Designing a nanobody against a YolD-like protein

The target, a YolD-like protein from Cytophagales (possibly one domain of it): MKTVEKIEKEQIKQLKFCRKEVLADKDARKKRDFDLMRAQALGNLLKNKVSITFETADEKVYQVQTTIWAVGSEFVCLKSDISIPINSIIEIE

The starting nanobody: QVQLQESGGGLVQPGGSLRLSCAASGRTGRIFADGWFRQAPGKGREFVASILGYNLRTDYTDSVKGRFTISRDNAKNTMYLQMNNLKPEDTATYYCARGTLLRDVRNPEDYDHWGQGTQVTVSS

In silico complex, binder last:
């Protein structure tokens, strides 16, 4: 059973990630990368929140609404010490 | 709005093969499942196979494992069911479906959009 569950960013610390790429499509991965860079710019300049949907190691799917502070090579940094592996992200809205 | 159209049904002898197609039109986000269900006369719709859109993970009912293969061409927004080693008990109307609620990919009530059905008959 798969249900998208809304969570608060502070709860992400307790989640475990398998770091396996969740998107099968290469074009979907490219769009994800573009969307992350755009969301970082909007968050840094305009403080706009985005909705990030991601999969954890137990194959559950969560959604968080937050600003994006930084996009590294492997992780998206949210606020403070909270991050999500890019490979676990299904979509950003 | 999503619209689904099946094709590929027909009459085949036991042991034969068929390939069903389900062409989807309309837009969905990345979170969805495509599924095949079948209905024999006098019975309810039963789950056959499913595939998730974002990662292509599959699920099959036990009676078709090893004989049926579900696949998806995301560029064409089309799903397929390759049916090999067909048996008379596979005779049914086959429906494709798409759902975004993903609570239980085997439950037909979790699917929002349905095709019209294509008949598969396995008979000597």
């Amino acid at each position: 059973m798969k249900t998208v569950e809304k969570i608060e960013k502070e709860q992400i610390k307790q989640l475990k990630f398998c770091r396996k790429e969740v998107l099968a499509d290469k074009d979907a991965r490219k769009k994800r990368d573009f969307d992350l860079m755009r969301a970082q710019a909007l968050g840094n300049l305009l403080k706009n929140k985005v909705s990030i949907t991601f999969e954890t190691a137990d194959e559950k799917v969560y959604q968080v609404q937050t600003t994006i502070w930084a996009v590294g090579s492997e992780f998206v940094c949210l606020k403070s010490d909270i991050s999500i592996p890019i490979n676990s992200i299904i979509e950003i809205e | 709005q999503v619209q689904l159209q099946e094709s590929g049904g027909g009459l085949v002898q036991p042991g034969g093969s068929l390939r069903l197609s389900c062409a989807a039109s309309g837009r969905t986000g990345r979170i969805f499942a495509d599924g095949w269900f079948r209905q024999a006369p006098g019975k309810g719709r039963e789950f056959v196979a499913s595939i998730l859109g974002y990662n292509l993970r599959t699920d099959y009912t036990d009676s078709v494992k090893g004989r049926f293969t579900i696949s998806r061409d995301n560029a064409k927004n089309t799903m397929y069911l390759q049916m090999n080693n067909l048996k008379p008990e596979d005779t049914a109307t086959y429906y494709c479906a798409r759902g975004t609620l993903l609570r239980d990919v085997r439950n037909p009530e979790d699917y929002d959009h349905w095709g019209q059905g294509t008949q598969v008959t396995v008979s000597s």

At the starting site, the binder's CDR1 lies against target L23 and I90, its CDR2 meets V22, A24, I90 and the acidic E55 and E59, and framework residue N74 reaches D25. Residues are numbered sequentially, not by an antibody scheme. All structures and effects here come from computation, and none from experiment. Each trial mutates the template, the best binder so far.

1. Assume L52->A and R57->S in CDR2 and L102->G in CDR3 are introduced. Is binding predicted to drop? Yes, sharply, and the model cannot place the binder reliably. In the template, L52 has no lasting contact and L102 only grazes the target, but R57 forms salt bridges with target E55 and E59. Losing that charge is a plausible cause, though it is not tested alone.

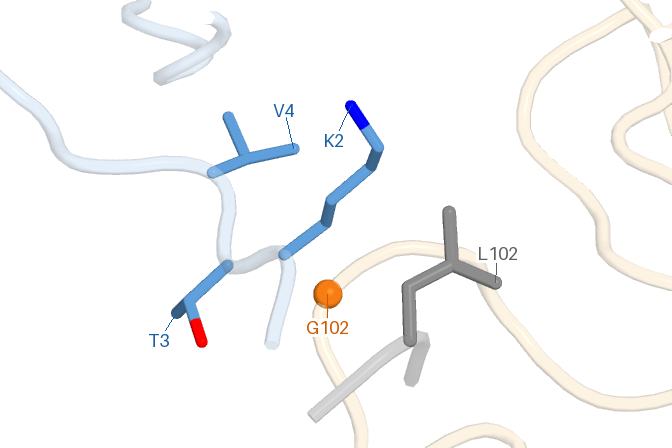
L102->G near target K2, T3 and V4, overlaid on the template's pose, with the old side chain gray, the new one orange and the target blue. The close-ups each come from a single predicted structure, whose polar contacts are dashed; some don't hold up in repeat predictions, and the text doesn't count them.

2. Would the binder bind better or worse after R30->S, L56->G and R57->D? Far worse, the model predicts, with no dependable pose. Binder R30 rests on target L23 and I90 and hydrogen-bonds to the I90 backbone, while L56 covers A24. Smaller residues probably give up that packing, and D57 would bring negative charge to an acidic patch.

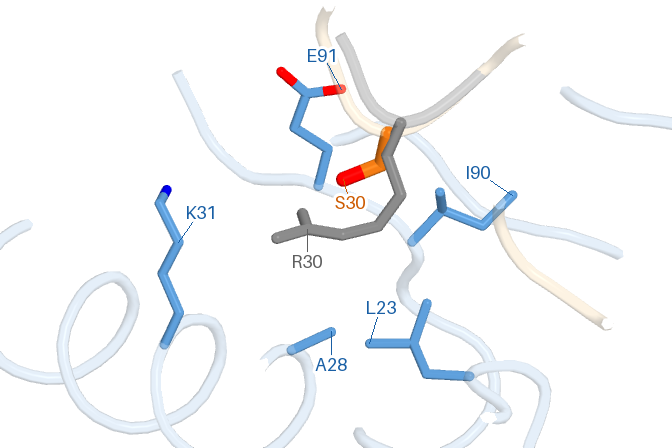
R30->S with target L23, A28, K31, I90 and E91.

3. Do L101->I, L102->V and R103->G in CDR3 render the binder less effective? No, it is predicted to be more effective. This stretch previously only skimmed the target's N-terminus. Now I101 packs against target K2, and V102 makes a backbone-to-backbone hydrogen bond with K2 and sits on T3 and V61, while G103 brushes M1. Valine favors an extended backbone, which may suit this pairing. All three mutations enter the template.

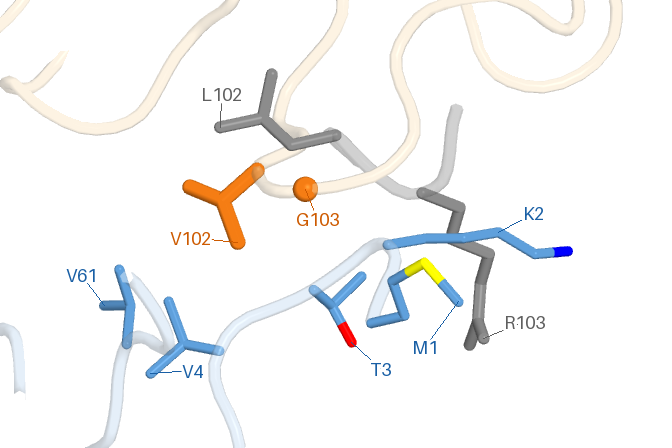
L102->V and R103->G with target M1, K2, T3, V4 and V61.

4. Would you expect I31->L, Y54->H and D110->W to loosen the binder's hold? Yes, the predicted hold is much looser and the pose uncertain. In the template, I31 nestles against target V4, T53 and I90. Y54 contacts V22 and I90, hydrogen-bonds to E55 and pairs backbones with A24. Binder D110 forms a salt bridge with K2, which tryptophan cannot replace. Any of these changes could be responsible.

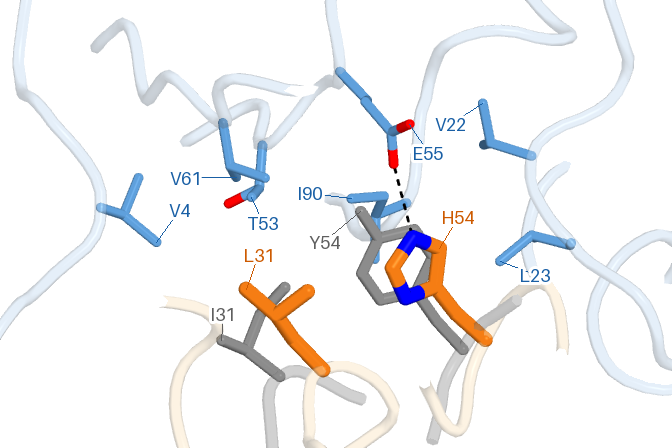
Y54->H and I31->L with target V4, V22, T53, E55 and I90.

5. Suppose R30->F and V102->M are made. Is binding predicted to fall? Yes, steeply, and no convincing pose emerges. Phenylalanine lacks the polar tip of R30, which in this template lies on target A28 and I90. Methionine is longer than valine and may fit poorly against T3 and V61.

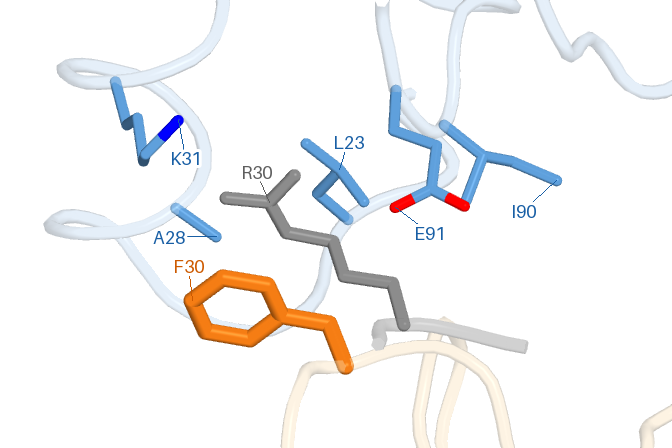
R30->F overlaid on the template's pose, near target A28, I90 and E91.

6. Is binding better or worse with R30->S, R57->D and V102->L? Much worse, by prediction. S30 makes a backbone hydrogen bond to target E91 but gives up the packing on A28 and I90. D57 replaces salt bridges with a like charge beside E59. L102 touches K2 but loses the backbone pairing, along with T3 and V61. New contacts from binder Y54 to K2 and I31 to E91 evidently do not compensate.

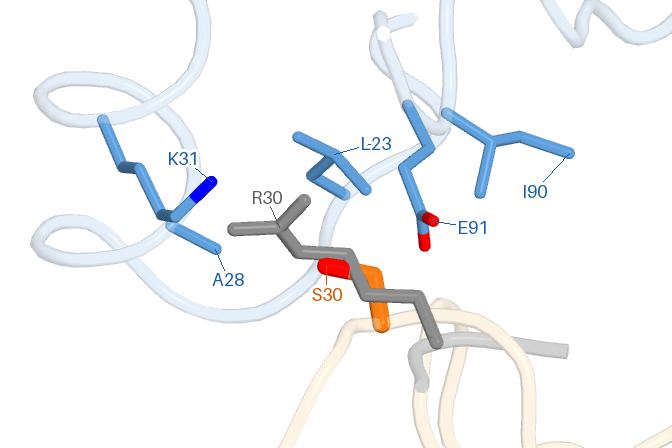
R30->S with target A28, I90 and E91.

7. Do L52->I, L56->Y and D104->F make the binder less effective? No, the prediction is that it becomes more effective. Y56 covers target A24 as leucine did, perhaps more fully with its broad ring, and positions 52 and 104 stay out of steady contact. Packing on K2 passes from binder I101 to V102, and N74 lets go of D25. The contacts do not clearly explain the gain. All three mutations are carried forward.

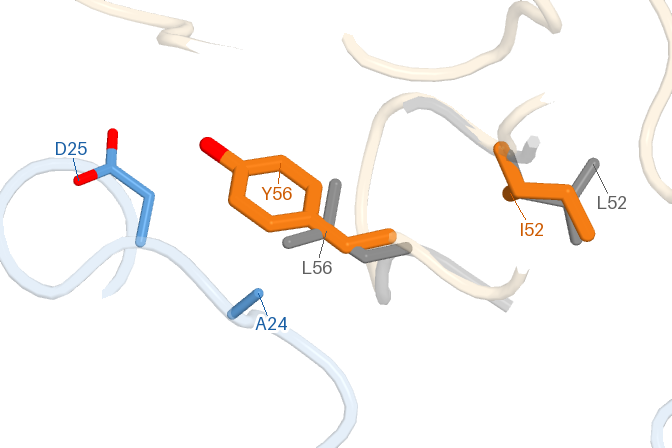
L56->Y and L52->I with target A24 and D25.

8. Should R30->G, Y54->S and Y56->N loosen the hold? Yes, greatly, according to the model, which finds no trustworthy pose. Binder R30 and Y54 both lean on target I90, and Y56 lies over A24. Shrinking all three probably strips away much of the packing, and serine is likely too short to reach E55.

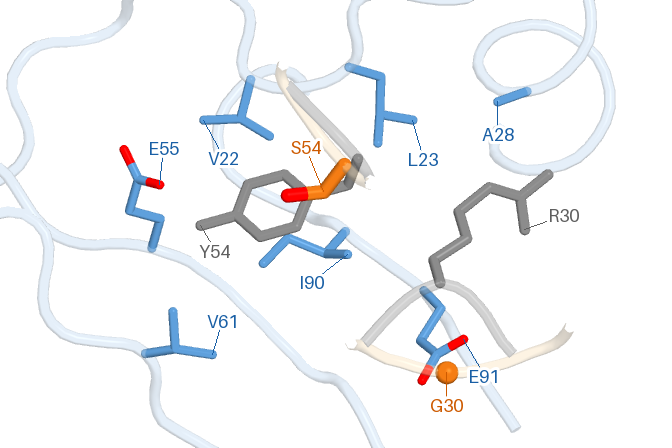
Y54->S and R30->G overlaid on the template's pose, near target V22, A28, E55, I90 and E91.

9. Assume I31->L, V102->L and G103->R are introduced. Is binding predicted to drop? Yes, by a lot. L31 keeps target T53 and I90 but loses V4. L102 trades its backbone bond with K2 for one with T3 and leaves V61, while R103 finds no steady partner. Leucine branches farther from the backbone than isoleucine or valine, so shape may matter here as well as hydrophobicity.

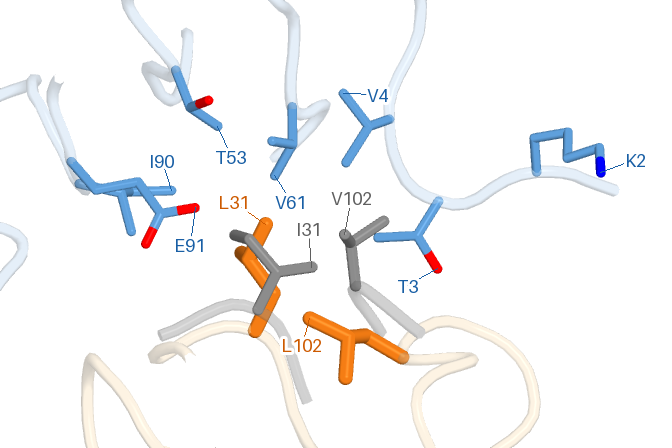
I31->L and V102->L with target K2, T3, V4, T53, V61 and I90.

10. Would the binder do better or worse after T100->H, F104->E and D112->Y in CDR3? Neither, as predicted binding is similar. H100 skims target T3 as threonine did, and Y112 stays clear. E104 now lies against K2, and binder G103 gains a backbone bond to K2, but V102 stops packing on it. These shifts may cancel out. The template is unchanged.

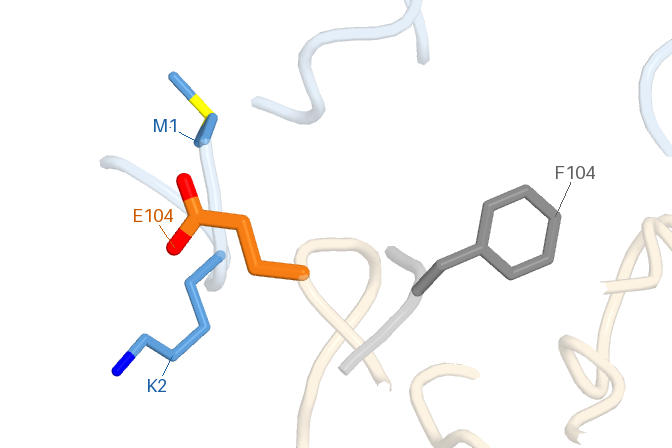
F104->E with target M1 and K2.

11. Do R30->E and R57->Y render the binder less effective? Yes, far less in the prediction, and its placement is doubtful. E30 would put an acid next to target E91, and Y57 cannot form salt bridges with E55 and E59. Both arginines face acidic surroundings, which probably favor positive charge.

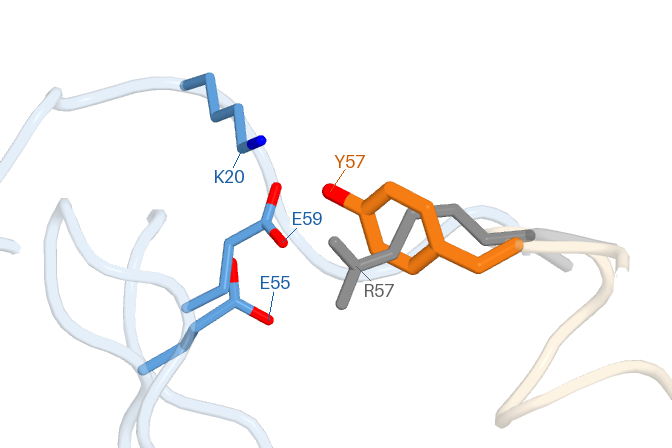
R57->Y overlaid on the template's pose, near target K20, E55 and E59.

12. Would you expect T100->L and V105->T in CDR3 to loosen the hold? No, they are predicted to tighten it. The old residues only graze the target's N-terminus, and neither new one makes a lasting contact. Elsewhere, binder R30 gains packing on E91, and N74 regains its hydrogen bond and packing with D25. The benefit may be indirect, through the loop's shape. Both mutations join the template.

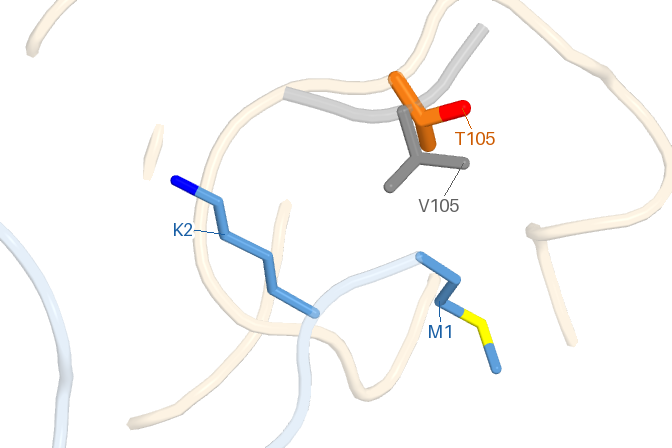
V105->T with target M1 and K2.

13. Suppose G29->Y, N55->M and V102->H are made. Is binding predicted to decline? Yes, severely, with no reliable pose. Binder G29 and N55 sit at the edge of the interface, near target E91 and A24 respectively, and may lack room to grow. V102 is tucked against K2, T3, V4 and V61, where a polar ring could fit badly.

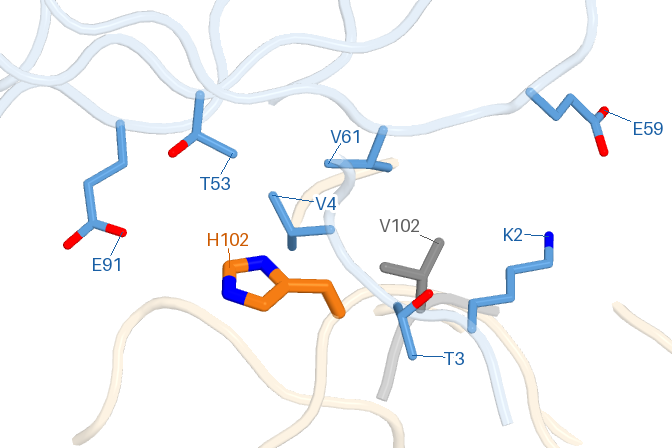
V102->H with target K2, T3, V4 and V61.

14. Is binding better or worse after I31->L, Y54->L and Y56->K? Far worse, the model suggests, without settling on a pose. Leucine at 54 has no hydroxyl for target E55, and lysine at 56 offers A24 no flat ring. L31 may also disturb the fit against V4, T53 and I90.

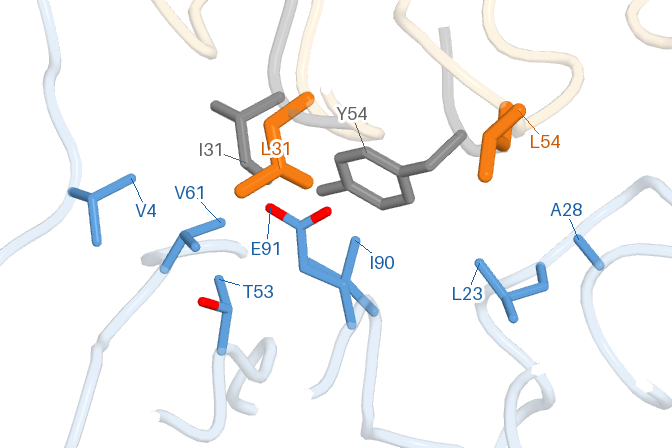
I31->L and Y54->L overlaid on the template's pose, near target V4, T53, V61 and I90.

15. Do Y54->Q, Y56->E and V102->T make the binder less effective? Yes, a large loss is predicted, and the pose is unresolved. Polar chains replace the rings that cover target V22, I90 and A24, and E56 adds an acid near D25. Threonine keeps valine's shape but brings a hydroxyl toward the nonpolar V4 and V61. Each could contribute.

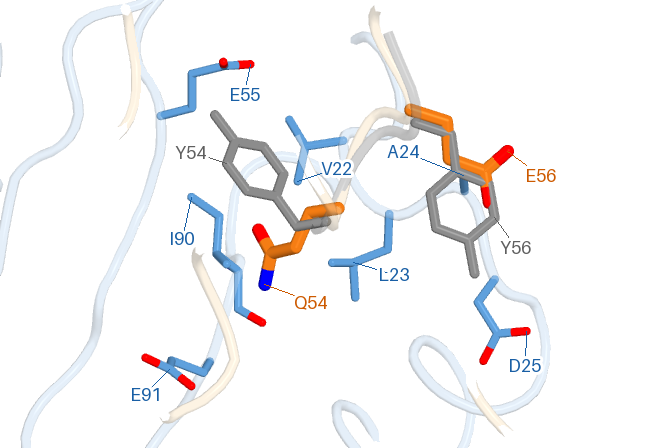
Y54->Q and Y56->E overlaid on the template's pose, near target V22, A24, D25, E55 and I90.

16. Would Y56->G and V102->L loosen the hold? Yes, the computed hold is much weaker. This time L102 keeps all of valine's contacts, whereas G56 hardly reaches target A24. Binder I31 also leaves T53, and N74 loses its hydrogen bond to D25. This points toward the missing ring at 56, though leucine may share the blame.

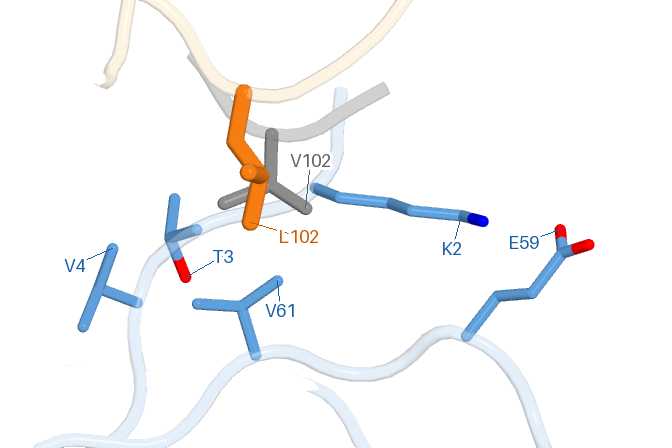
V102->L with target K2, T3, V4 and V61.

17. Assume R30->V, I101->W and V102->E are introduced. Is binding predicted to drop? Yes, heavily. V30 still touches target I90 and E91 but loses A28 and the hydrogen bond. W101 contacts K2 in place of M1. E102 retains only V61 and loses the backbone pairing with K2, perhaps because its charge suits this partly nonpolar spot poorly.

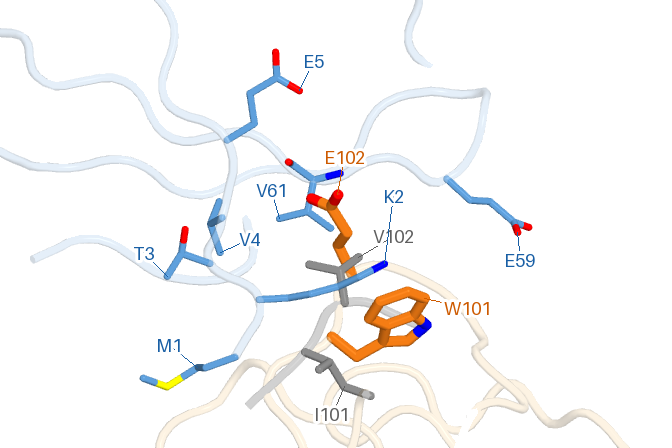
V102->E and I101->W with target M1, K2, T3, V4 and V61.

18. Would the binder bind better or worse after R30->S, Y56->W and V102->I? Worse, by the model's estimate, though not drastically. S30 hydrogen-bonds to target E91 but no longer packs on A28 or I90. W56 covers A24 and reaches D25, and I102 preserves valine's contacts. The lost arginine packing is a likely cost, but it is not isolated.

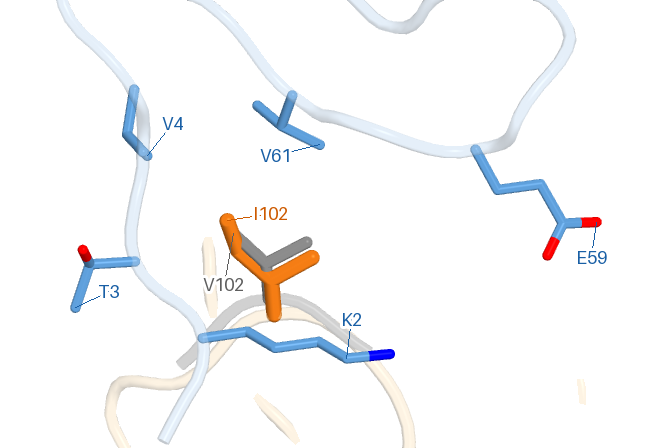
V102->I with target K2, T3, V4 and V61.

The best design is the template from trial 12, which carries L52->I, L56->Y, T100->L, L101->I, L102->V, R103->G, D104->F and V105->T. It is predicted to bind far better than the starting nanobody, with a confidently modelled interface.

Its sequence: QVQLQESGGGLVQPGGSLRLSCAASGRTGRIFADGWFRQAPGKGREFVASIIGYNYRTDYTDSVKGRFTISRDNAKNTMYLQMNNLKPEDTATYYCARGLIVGFTRNPEDYDHWGQGTQVTVSS

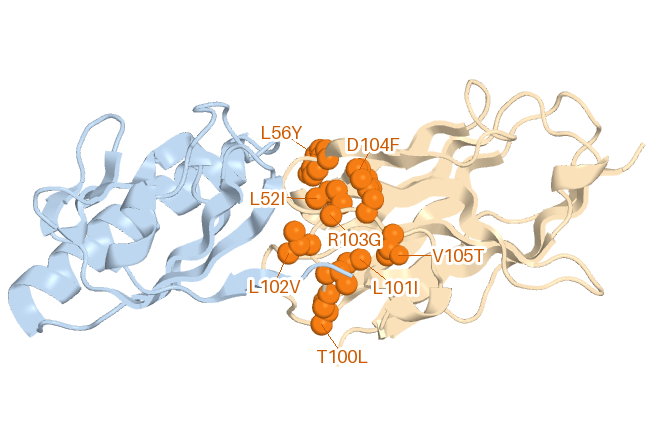
The whole final complex, with the target pale blue, the binder pale orange and side chains that differ from the start as orange spheres.

What does this target want? Since mutations always come in groups, each preference is an inference. In CDR1, the predictions favor arginine at 30, stretching across target A28, I90 and E91, and isoleucine at 31 against V4, T53 and I90. In CDR2, they favor tyrosine at 54 for packing on V22 and I90 and bonding to E55, a large side chain such as tyrosine at 56 over A24, and arginine at 57 opposite E59. In CDR3, they favor a compact valine at 102, pairing backbones with K2 and filling the space by T3, V4 and V61. Binder N74 on target D25, and I101 and D110 on M1, complete the interface.

The predictions disfavor acids at binder positions 30 and 57, small replacements at 30, 54 or 56, leucine at 31, and longer or polar residues at 102. Positions 100 and 104 appear more tolerant and, with little direct contact, may act mainly through loop shape.